The target was a DUF1579 domain-containing protein from Actinomycetes.

Target sequence: MAHNPIALIENKRLDALVGRWRSHGQMMSTDPSDPAIEIAGSDTYEWLTGGFFLLHRVDVRVGDDQVEVVEMIGPYDPATGTYPMRSFDNHGAFVTMQASVADDGVWTFTGDTERATLVIADDRATMSATWERTDDTTTWHPWMTMSFTRLS

Starting minibinder: MPGAVSYVFNLYPAEFLRRRLERRGDPDSAAARSLRRQLDSLYSYMYRKYRGTFAGYTLEEMREMLARRR

In silico complex, binder last:
Amino acid sequence: MAHNPIALIENKRLDALVGRWRSHGQMMSTDPSDPAIEIAGSDTYEWLTGGFFLLHRVDVRVGDDQVEVVEMIGPYDPATGTYPMRSFDNHGAFVTMQASVADDGVWTFTGDTERATLVIADDRATMSATWERTDDTTTWHPWMTMSFTRLS
Amino acid sequence: MPGAVSYVFNLYPAEFLRRRLERRGDPDSAAARSLRRQLDSLYSYMYRKYRGTFAGYTLEEMREMLARRR
Repeated sequence: MAHNPIALIENKRLDALVGRWRSHGQMMSTDPSDPAIEIAGSDTYEWLTGGFFLLHRVDVRVGDDQVEVVEMIGPYDPATGTYPMRSFDNHGAFVTMQASVADDGVWTFTGDTERATLVIADDRATMSATWERTDDTTTWHPWMTMSFTRLS
Repeated sequence: MPGAVSYVFNLYPAEFLRRRLERRGDPDSAAARSLRRQLDSLYSYMYRKYRGTFAGYTLEEMREMLARRR
């Protein structure tokens, strides 16, 4: 397999995510009379041997529901300028999304009807994400917020 | 959990719509019909997106199973 030096450099930008993180957040209704749903747990990111794929594991509770996800990220695809994301969870679902990162280090994750922005603090001790969803492809509303504190 | 979206994350938007529908009282009102259409649309989306989870179920069976969850 031929290695593209630019693609390898871009793939290493995933290094910013590496580590173990304590995770907490909330899922919100557009109706303020609905209580927010608490999200709490952990996220980990580690390289598979070879440096092509970042393995992401999610272990959180969403309200009373346990969610475990294994997600493979990358490698960077220069044709699209994105990192593919493929995930499988403990409820039998699998999902594809695309990640991209701006020059300033801000990540964007995009699916069919969901999108997120992830900001990693300059000291890489914390990061935070906001998620939006759309029911009509035009109007996007806040759906979920997450905060992460590095454990290692 | 920034890159992964389990179908569990879509259960709560559906639950919010169900609660609003239940609060209406009159199932034949225009407001109730609108909410029901939104809920049906969300369940259809979930069925298509998460078919591995619902293998062996029809769409109607999936809707009934999820509606009784709460």

All structures and binding outcomes here were computed, not measured.

## Mutant 1: S6I/R23H/R69I

In the binder's first helix, Ser6 hydrogen-bonded to target Asp89 and Arg23 paired with target Asp31 and Asp34; near the C-terminus, Arg69 paired with target Asp65. According to the prediction, S6I/R23H/R69I made the binder far worse at holding the target. No reliable pose emerged, though losing three partners for acidic residues was a plausible cause. The starting design remained the running best.

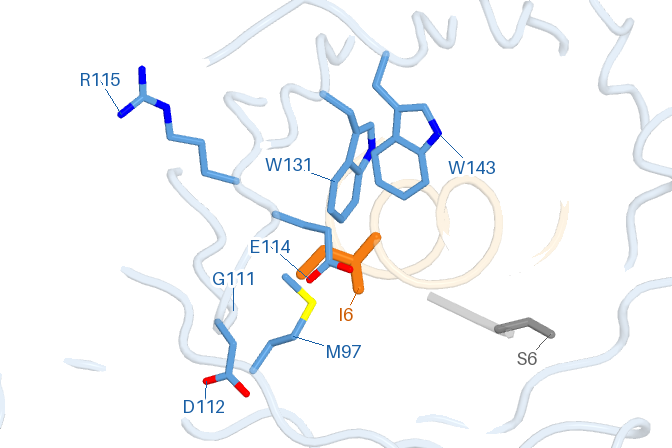
S6I laid onto the earlier pose, with the old side chain gray, the new one orange, and target residues including Glu114 and Trp131 blue. The close-ups each come from a single predicted structure, whose polar contacts are dashed; the text counts only contacts that most of the models share.

## Mutant 2: Y12L/F16V

Binder Tyr12 lay against target Met27, Ile37 and Val62 and hydrogen-bonded to Asp65 and the Val62 backbone, while binder Phe16 covered the target loop around Asp34. The computed outcome for Y12L/F16V, against the running best, was a loss. The binder could not be placed with confidence; the smaller side chains may have covered too little.

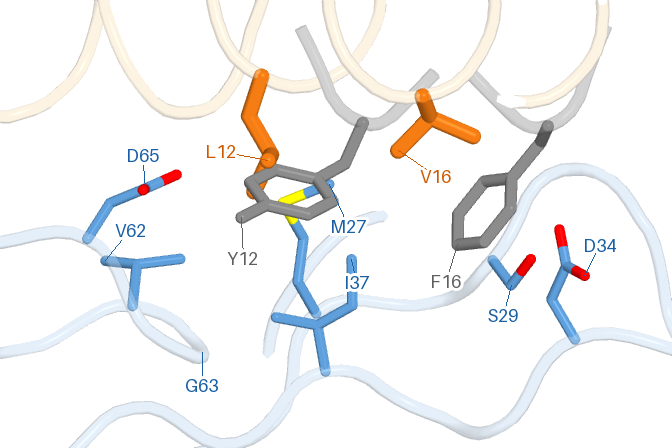
Y12L/F16V near target Met27, Ile37, Val62 and Asp65.

## Mutant 3: F9L/T53V

Binder Phe9 sat among target Met27, Val62, Trp143 and Met144, and the binder's loop residue Thr53 hydrogen-bonded to the target backbone at His91 through Ala93. With F9L/T53V, the binder was expected to bind much as before. Leu9 kept all but Met144, and Val53 rested on target Gly92 and Ala93, apparently a fair exchange. Neither replacement was retained.

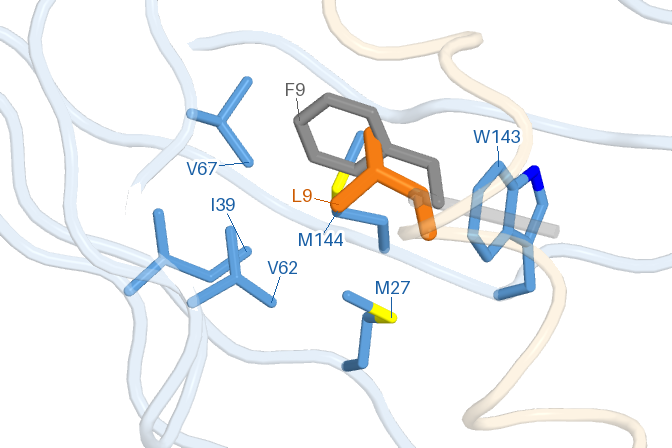
F9L among target Met27, Val62, Trp143 and Met144.

## Mutant 4: P2I/F16L/R23D

Binder Pro2 touched target Tyr45 and Phe109, while binder Phe16 and Arg23 engaged the target's Asp34 loop. P2I/F16L/R23D was predicted to weaken the hold. There was no trustworthy pose, but an aspartate facing target Asp31 and Asp34 would probably be repelled.

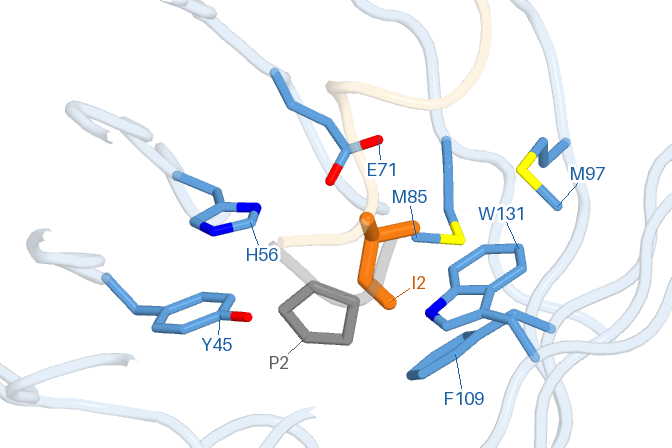
P2I near target Tyr45, His56 and Phe109.

## Mutant 5: P13R/Y45F/T53V

Binder Pro13 leaned on target Arg133, binder Tyr45 in the second helix grazed target Thr113 and Glu114, and binder Thr53 bonded to the backbone around target Gly92. The computed outcome for P13R/Y45F/T53V was a large gain, making it the running best.

The pose shifted. Arg13 formed a salt bridge with target Asp135 despite the nearby positive Arg133, Phe45 met Thr113, and Val53 lay against target Gly92 and Ala93 with a main-chain hydrogen bond. The salt bridge and removal of a helical proline may both have helped, but no replacement was isolated.

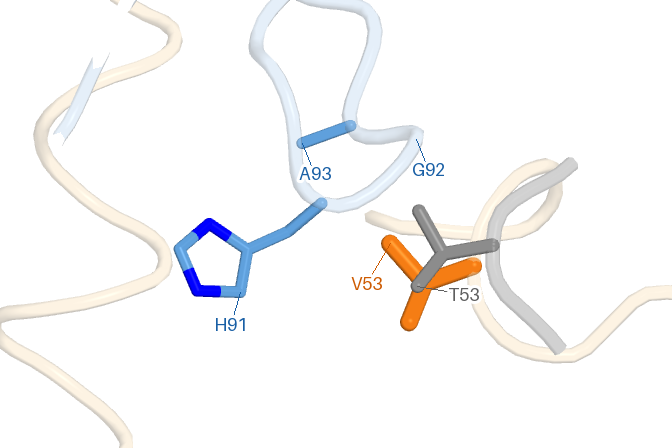
T53V beside target His91, Gly92 and Ala93.

## Mutant 6: G3W/Y50I

Binder Gly3 and Tyr50 only brushed the target, both near its Val95 and Glu114. With G3W/Y50I, the binder was expected to bind far less avidly. In a shifted pose, Ile50 touched target Ala93, and Trp3 took over target Ile39, Val58 and Met144 from binder Met1. The indole probably crowded out the methionine.

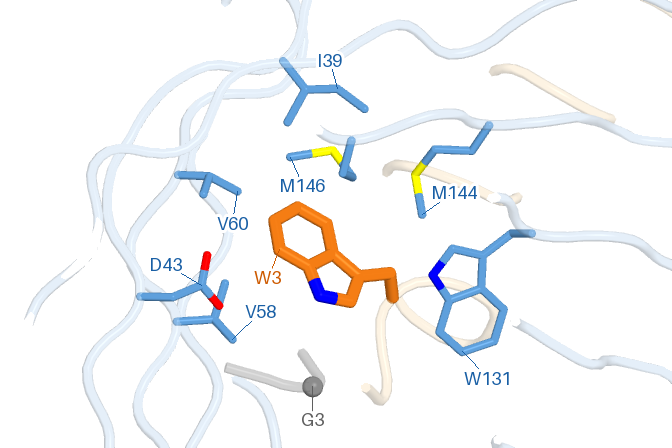
G3W near target Ile39, Val58 and Met144, with the old binder laid onto the new pose.

## Mutant 7: A4L/R69L

Binder Ala4 touched target Ser87 and Asp89, and binder Arg69 paired with target Asp65. According to the prediction, A4L/R69L worsened the hold. Leu4 reached further, to target Phe94 and Val95, but Leu69 found no lasting partner. The extra packing apparently did not repay the lost salt bridge and disturbed N-terminal contacts.

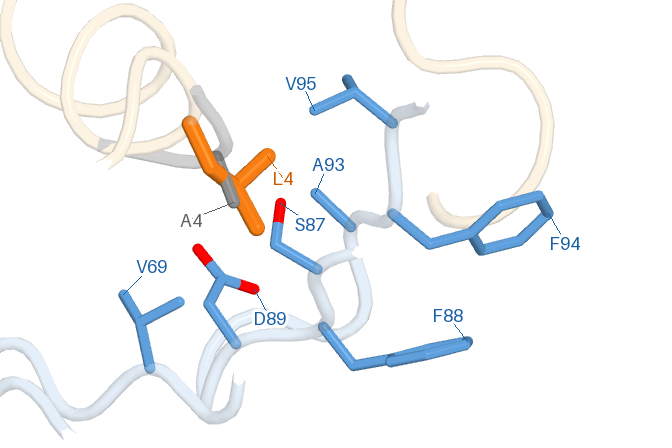
A4L against target Ser87, Asp89, Phe94 and Val95.

## Mutant 8: A4R/R13S/R20M

The backbone of binder Ala4 bonded to target Ser87, while binder Arg13 paired with target Asp135 and binder Arg20 with target Asp31 and Asp34. The modelled outcome for A4R/R13S/R20M was a large loss. The binder shifted: Arg4 hardly made contact, Ser13 hydrogen-bonded to target Arg133, and Met20 merely rested on Asp31. The missing salt bridges likely contributed.

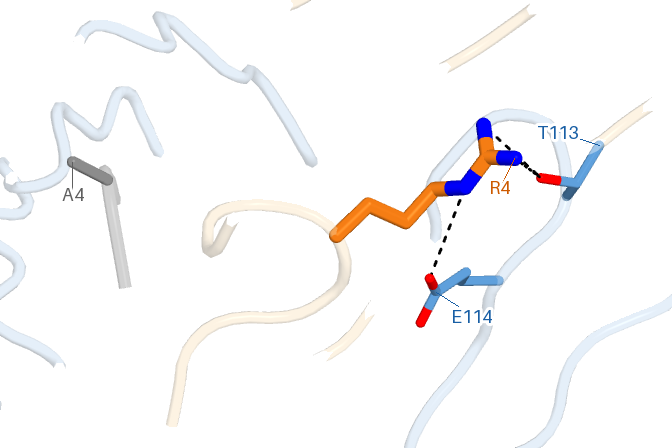
A4R near target Thr113 and Glu114, with the old binder laid onto the new pose.

## Mutant 9: R13Q/A14I/G52P

Binder Arg13 held target Asp135, its neighbour Ala14 had no stable contact, and binder Gly52 skimmed target Gly92. With R13Q/A14I/G52P, weaker binding was expected. Gln13 hydrogen-bonded to target Ser29, and neither Ile14 nor Pro52 engaged. The lost charge pair was again a suspect, though proline could also have strained the binder's loop.

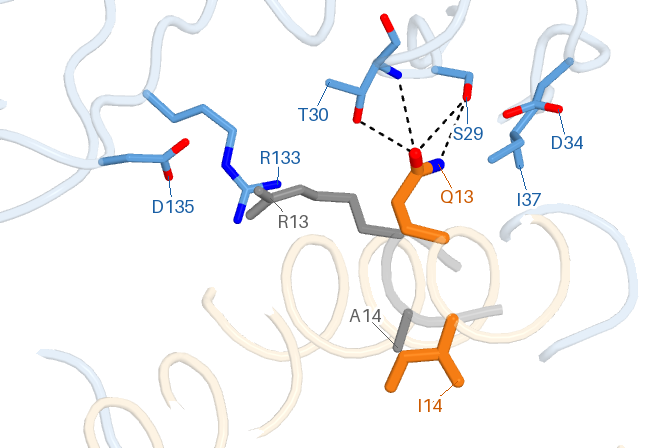
R13Q/A14I near target Ser29, Arg133 and Asp135.

## Mutant 10: V5I/Y50R

Binder Val5 lightly touched target Met27, Ile39, Val67 and Val69, and binder Tyr50 grazed the area around target Ala93. V5I/Y50R gave a far poorer predicted hold. Ile5 met target Trp143 and Arg50 bonded to the backbone of target His91, but the pose moved and binder Met1 and Pro2 lost contacts, perhaps the greater cost.

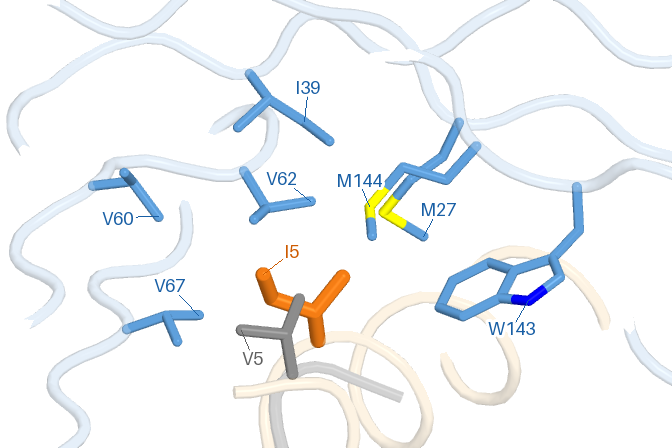
V5I among target Met27, Ile39, Val67 and Trp143.

## Mutant 11: F9L/R24V

Binder Phe9 now contacted target Met27, Met28 and Trp143; binder Arg24 had no regular partner. The computed outcome for F9L/R24V was a gain, and it became the running best. Leu9 fitted against target Met27, Trp143 and Met144, and binder Ser6 and Val8 gained contacts. Leucine may have let the helix settle in this background, although F9L/T53V had been neutral earlier and R24V could have contributed.

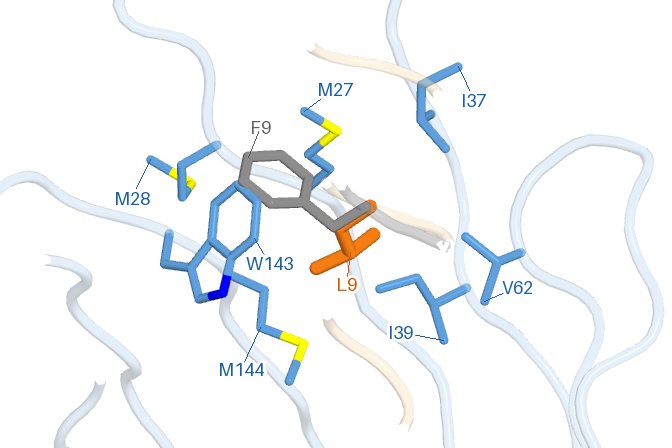
F9L beside target Met27, Met28, Trp143 and Met144.

## Mutant 12: P2S/A4G/F16Y

Binder Pro2 touched target His56, Val58, Val69 and Glu71; binder Ala4 met target Ser87 and Asp89; and binder Phe16 covered target Met27, Asp34, Pro35 and Ile37. With P2S/A4G/F16Y, the binder was expected to bind more avidly, and it became the running best.

Ser2 hydrogen-bonded to Glu71, Gly4 kept the backbone bond to Ser87, and Tyr16 bonded to the Pro35 backbone while preserving ring packing. The two new hydroxyls plausibly helped, though their shares could not be separated.

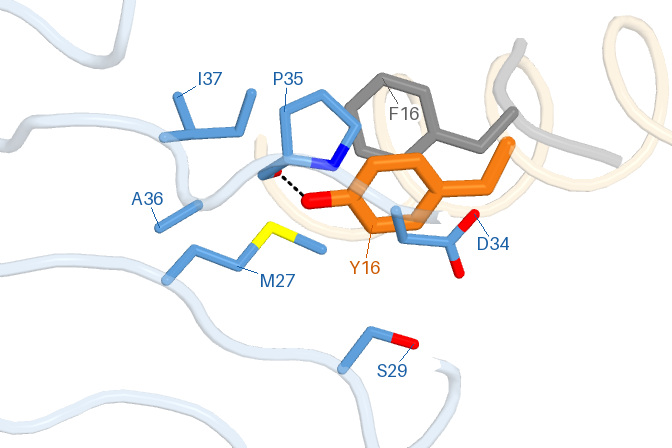
F16Y against target Met27, Ser29, Asp34 and Pro35.

## Mutant 13: L9F/F45Y/K49V

Binder Leu9 occupied the hydrophobic patch around target Met27; on the second helix, Phe45 touched target Thr113 and Lys49 paired with target Asp112. According to the prediction, L9F/F45Y/K49V made the hold far worse. Phe9 actually reached more target residues and Tyr45 met target Glu114 and Arg133, but Val49 scarcely touched anything. The lost salt bridge or the added bulk could have been responsible.

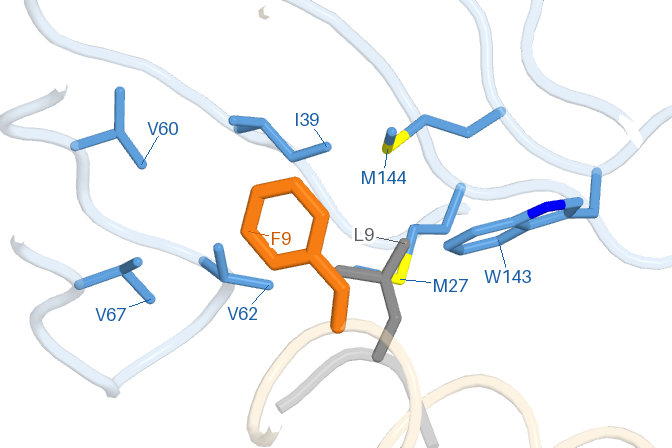
L9F among target Ile39, Val60, Val62 and Trp143.

## Mutant 14: S6A/L9S/F45Y

Binder Ser6 hydrogen-bonded to target Glu114, with binder Leu9 in the target's Met27 patch and Phe45 against its Thr113. The modelled outcome for S6A/L9S/F45Y was a large loss. Ala6 touched target Trp143 and Tyr45 bonded to Thr113, but Ser9 fell short of target Val62 and Met144. A small polar residue probably suited that greasy patch poorly, and the Glu114 bond was gone too.

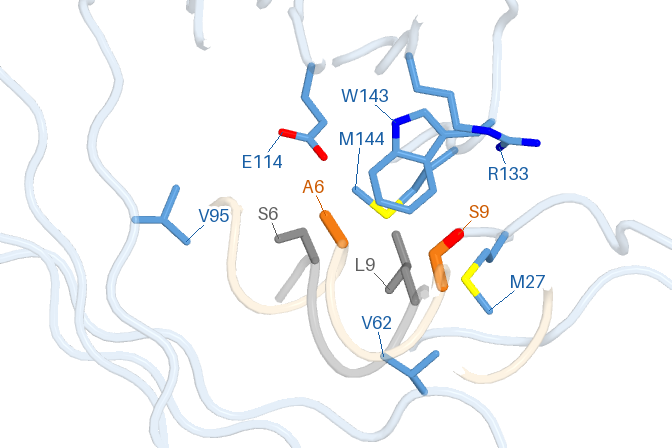
S6A/L9S near target Met27, Glu114 and Trp143.

## Mutant 15: V8L/R13K/K49L

Binder Val8 nestled among target Val62, Asp65, Val67 and His91, while binder Arg13 and Lys49 paired with target Asp135 and Asp112, respectively. With V8L/R13K/K49L, far weaker binding was expected. Without a dependable pose, crowding at position 8, lysine's shorter reach and the lost charge at 49 remained guesses.

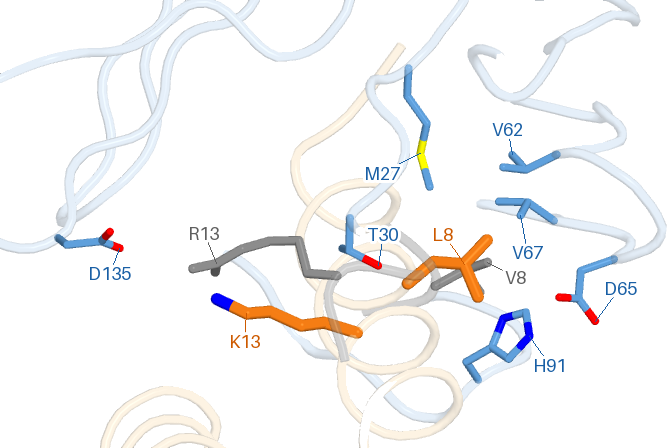
V8L/R13K near target Val62, His91 and Asp135.

## Mutant 16: Y12N/Y50I

Binder Tyr12 lay on target Met27, Ile37 and Val62 and hydrogen-bonded around the target's Asp65 turn; binder Tyr50 touched target Ala93. Y12N/Y50I was predicted to loosen the hold greatly. Placement was uncertain, as with the earlier Tyr12 replacement, suggesting that this ring and its hydroxyl mattered, although neither mutant changed it alone.

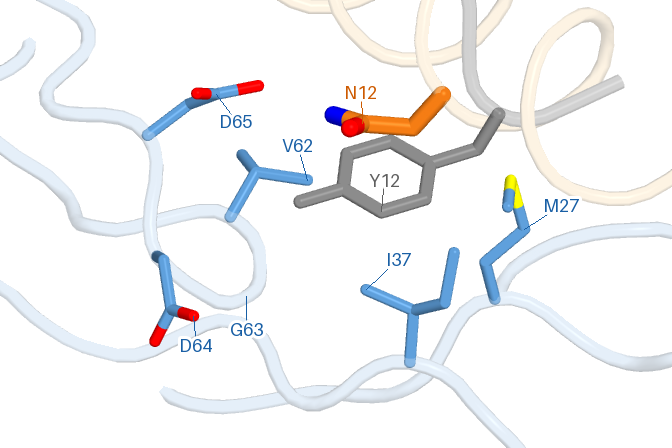
Y12N beside target Met27, Val62, Asp64 and Asp65.

## Mutant 17: M1S/R13E/Y16S

Binder Met1 filled a pocket of target Val58, Val60, Trp131, Met144, Met146 and Phe148; binder Arg13 held target Asp135, and Tyr16 covered the target's Pro35 loop. The computed outcome for M1S/R13E/Y16S was a loss. Ser1 only skimmed the pocket, while Glu13 and Ser16 hydrogen-bonded to target Thr30 and Asp34, respectively. Those bonds presumably could not replace the packing and salt bridge.

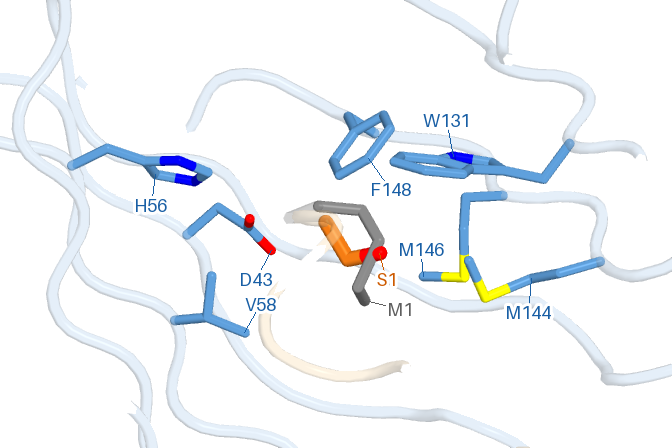
M1S among target Val58, Trp131, Met146 and Phe148.

## Mutant 18: S6Y/Y16N/R70Y

Binder Ser6 bonded to target Glu114, Tyr16 spanned the target's Met27, Ser29, Asp34 and Pro35, and binder Arg70 had no lasting contact. With S6Y/Y16N/R70Y, the binder was expected to bind less avidly. Tyr6 packed widely and bonded to target Trp131, but Asn16 kept only Asp34 and Tyr70 stayed unengaged. Binder Met1 and Gly4 lost their backbone hydrogen bonds, so added bulk may have compounded the loss of the ring at 16.

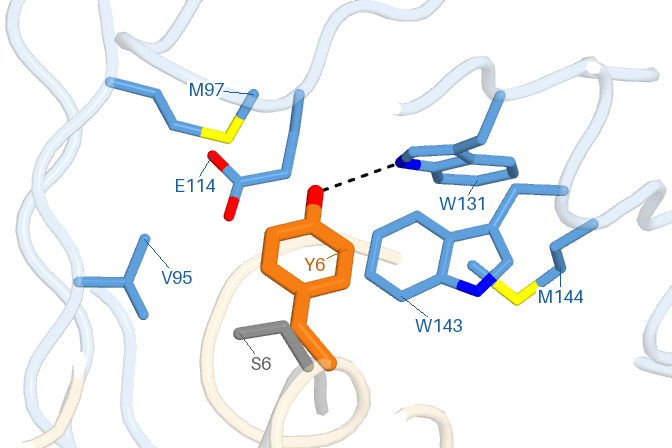
S6Y among target Val95, Met97, Glu114 and Trp131.

## What the predictions favored

The best design came from mutant 12, which also carried the replacements of mutants 5 and 11. It was predicted to bind far better than the start, with a confidently modelled interface.

Final sequence: MSGGVSYVLNLYRAEYLRRRLERVGDPDSAAARSLRRQLDSLYSFMYRKYRGVFAGYTLEEMREMLARRR

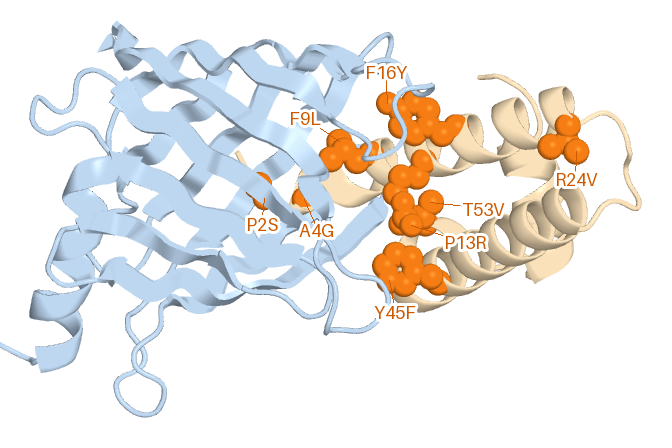
The final complex, with the target pale blue, the binder pale orange and side chains that differ from the start as orange spheres.

The predictions favored a binder anchored by its N-terminus and first helix: Met1 in the hydrophobic pocket, small residues at positions 2 through 6 with serines facing target Glu71 and Glu114, modest aliphatic side chains at 8 and 9, and tyrosines that both packed and hydrogen-bonded at 12 and 16. Around this core, they favored positive binder residues at 13, 20 and 49 opposite the target's aspartates, with binder Phe45, Tyr50 and Val53 packing at the edge.

They disfavored mutants that added bulk near the N-terminus, shrank Met1, gave up the rings at 12 or 16, made position 9 polar or removed those positive charges. Since every mutant combined replacements, each positional preference remained an inference.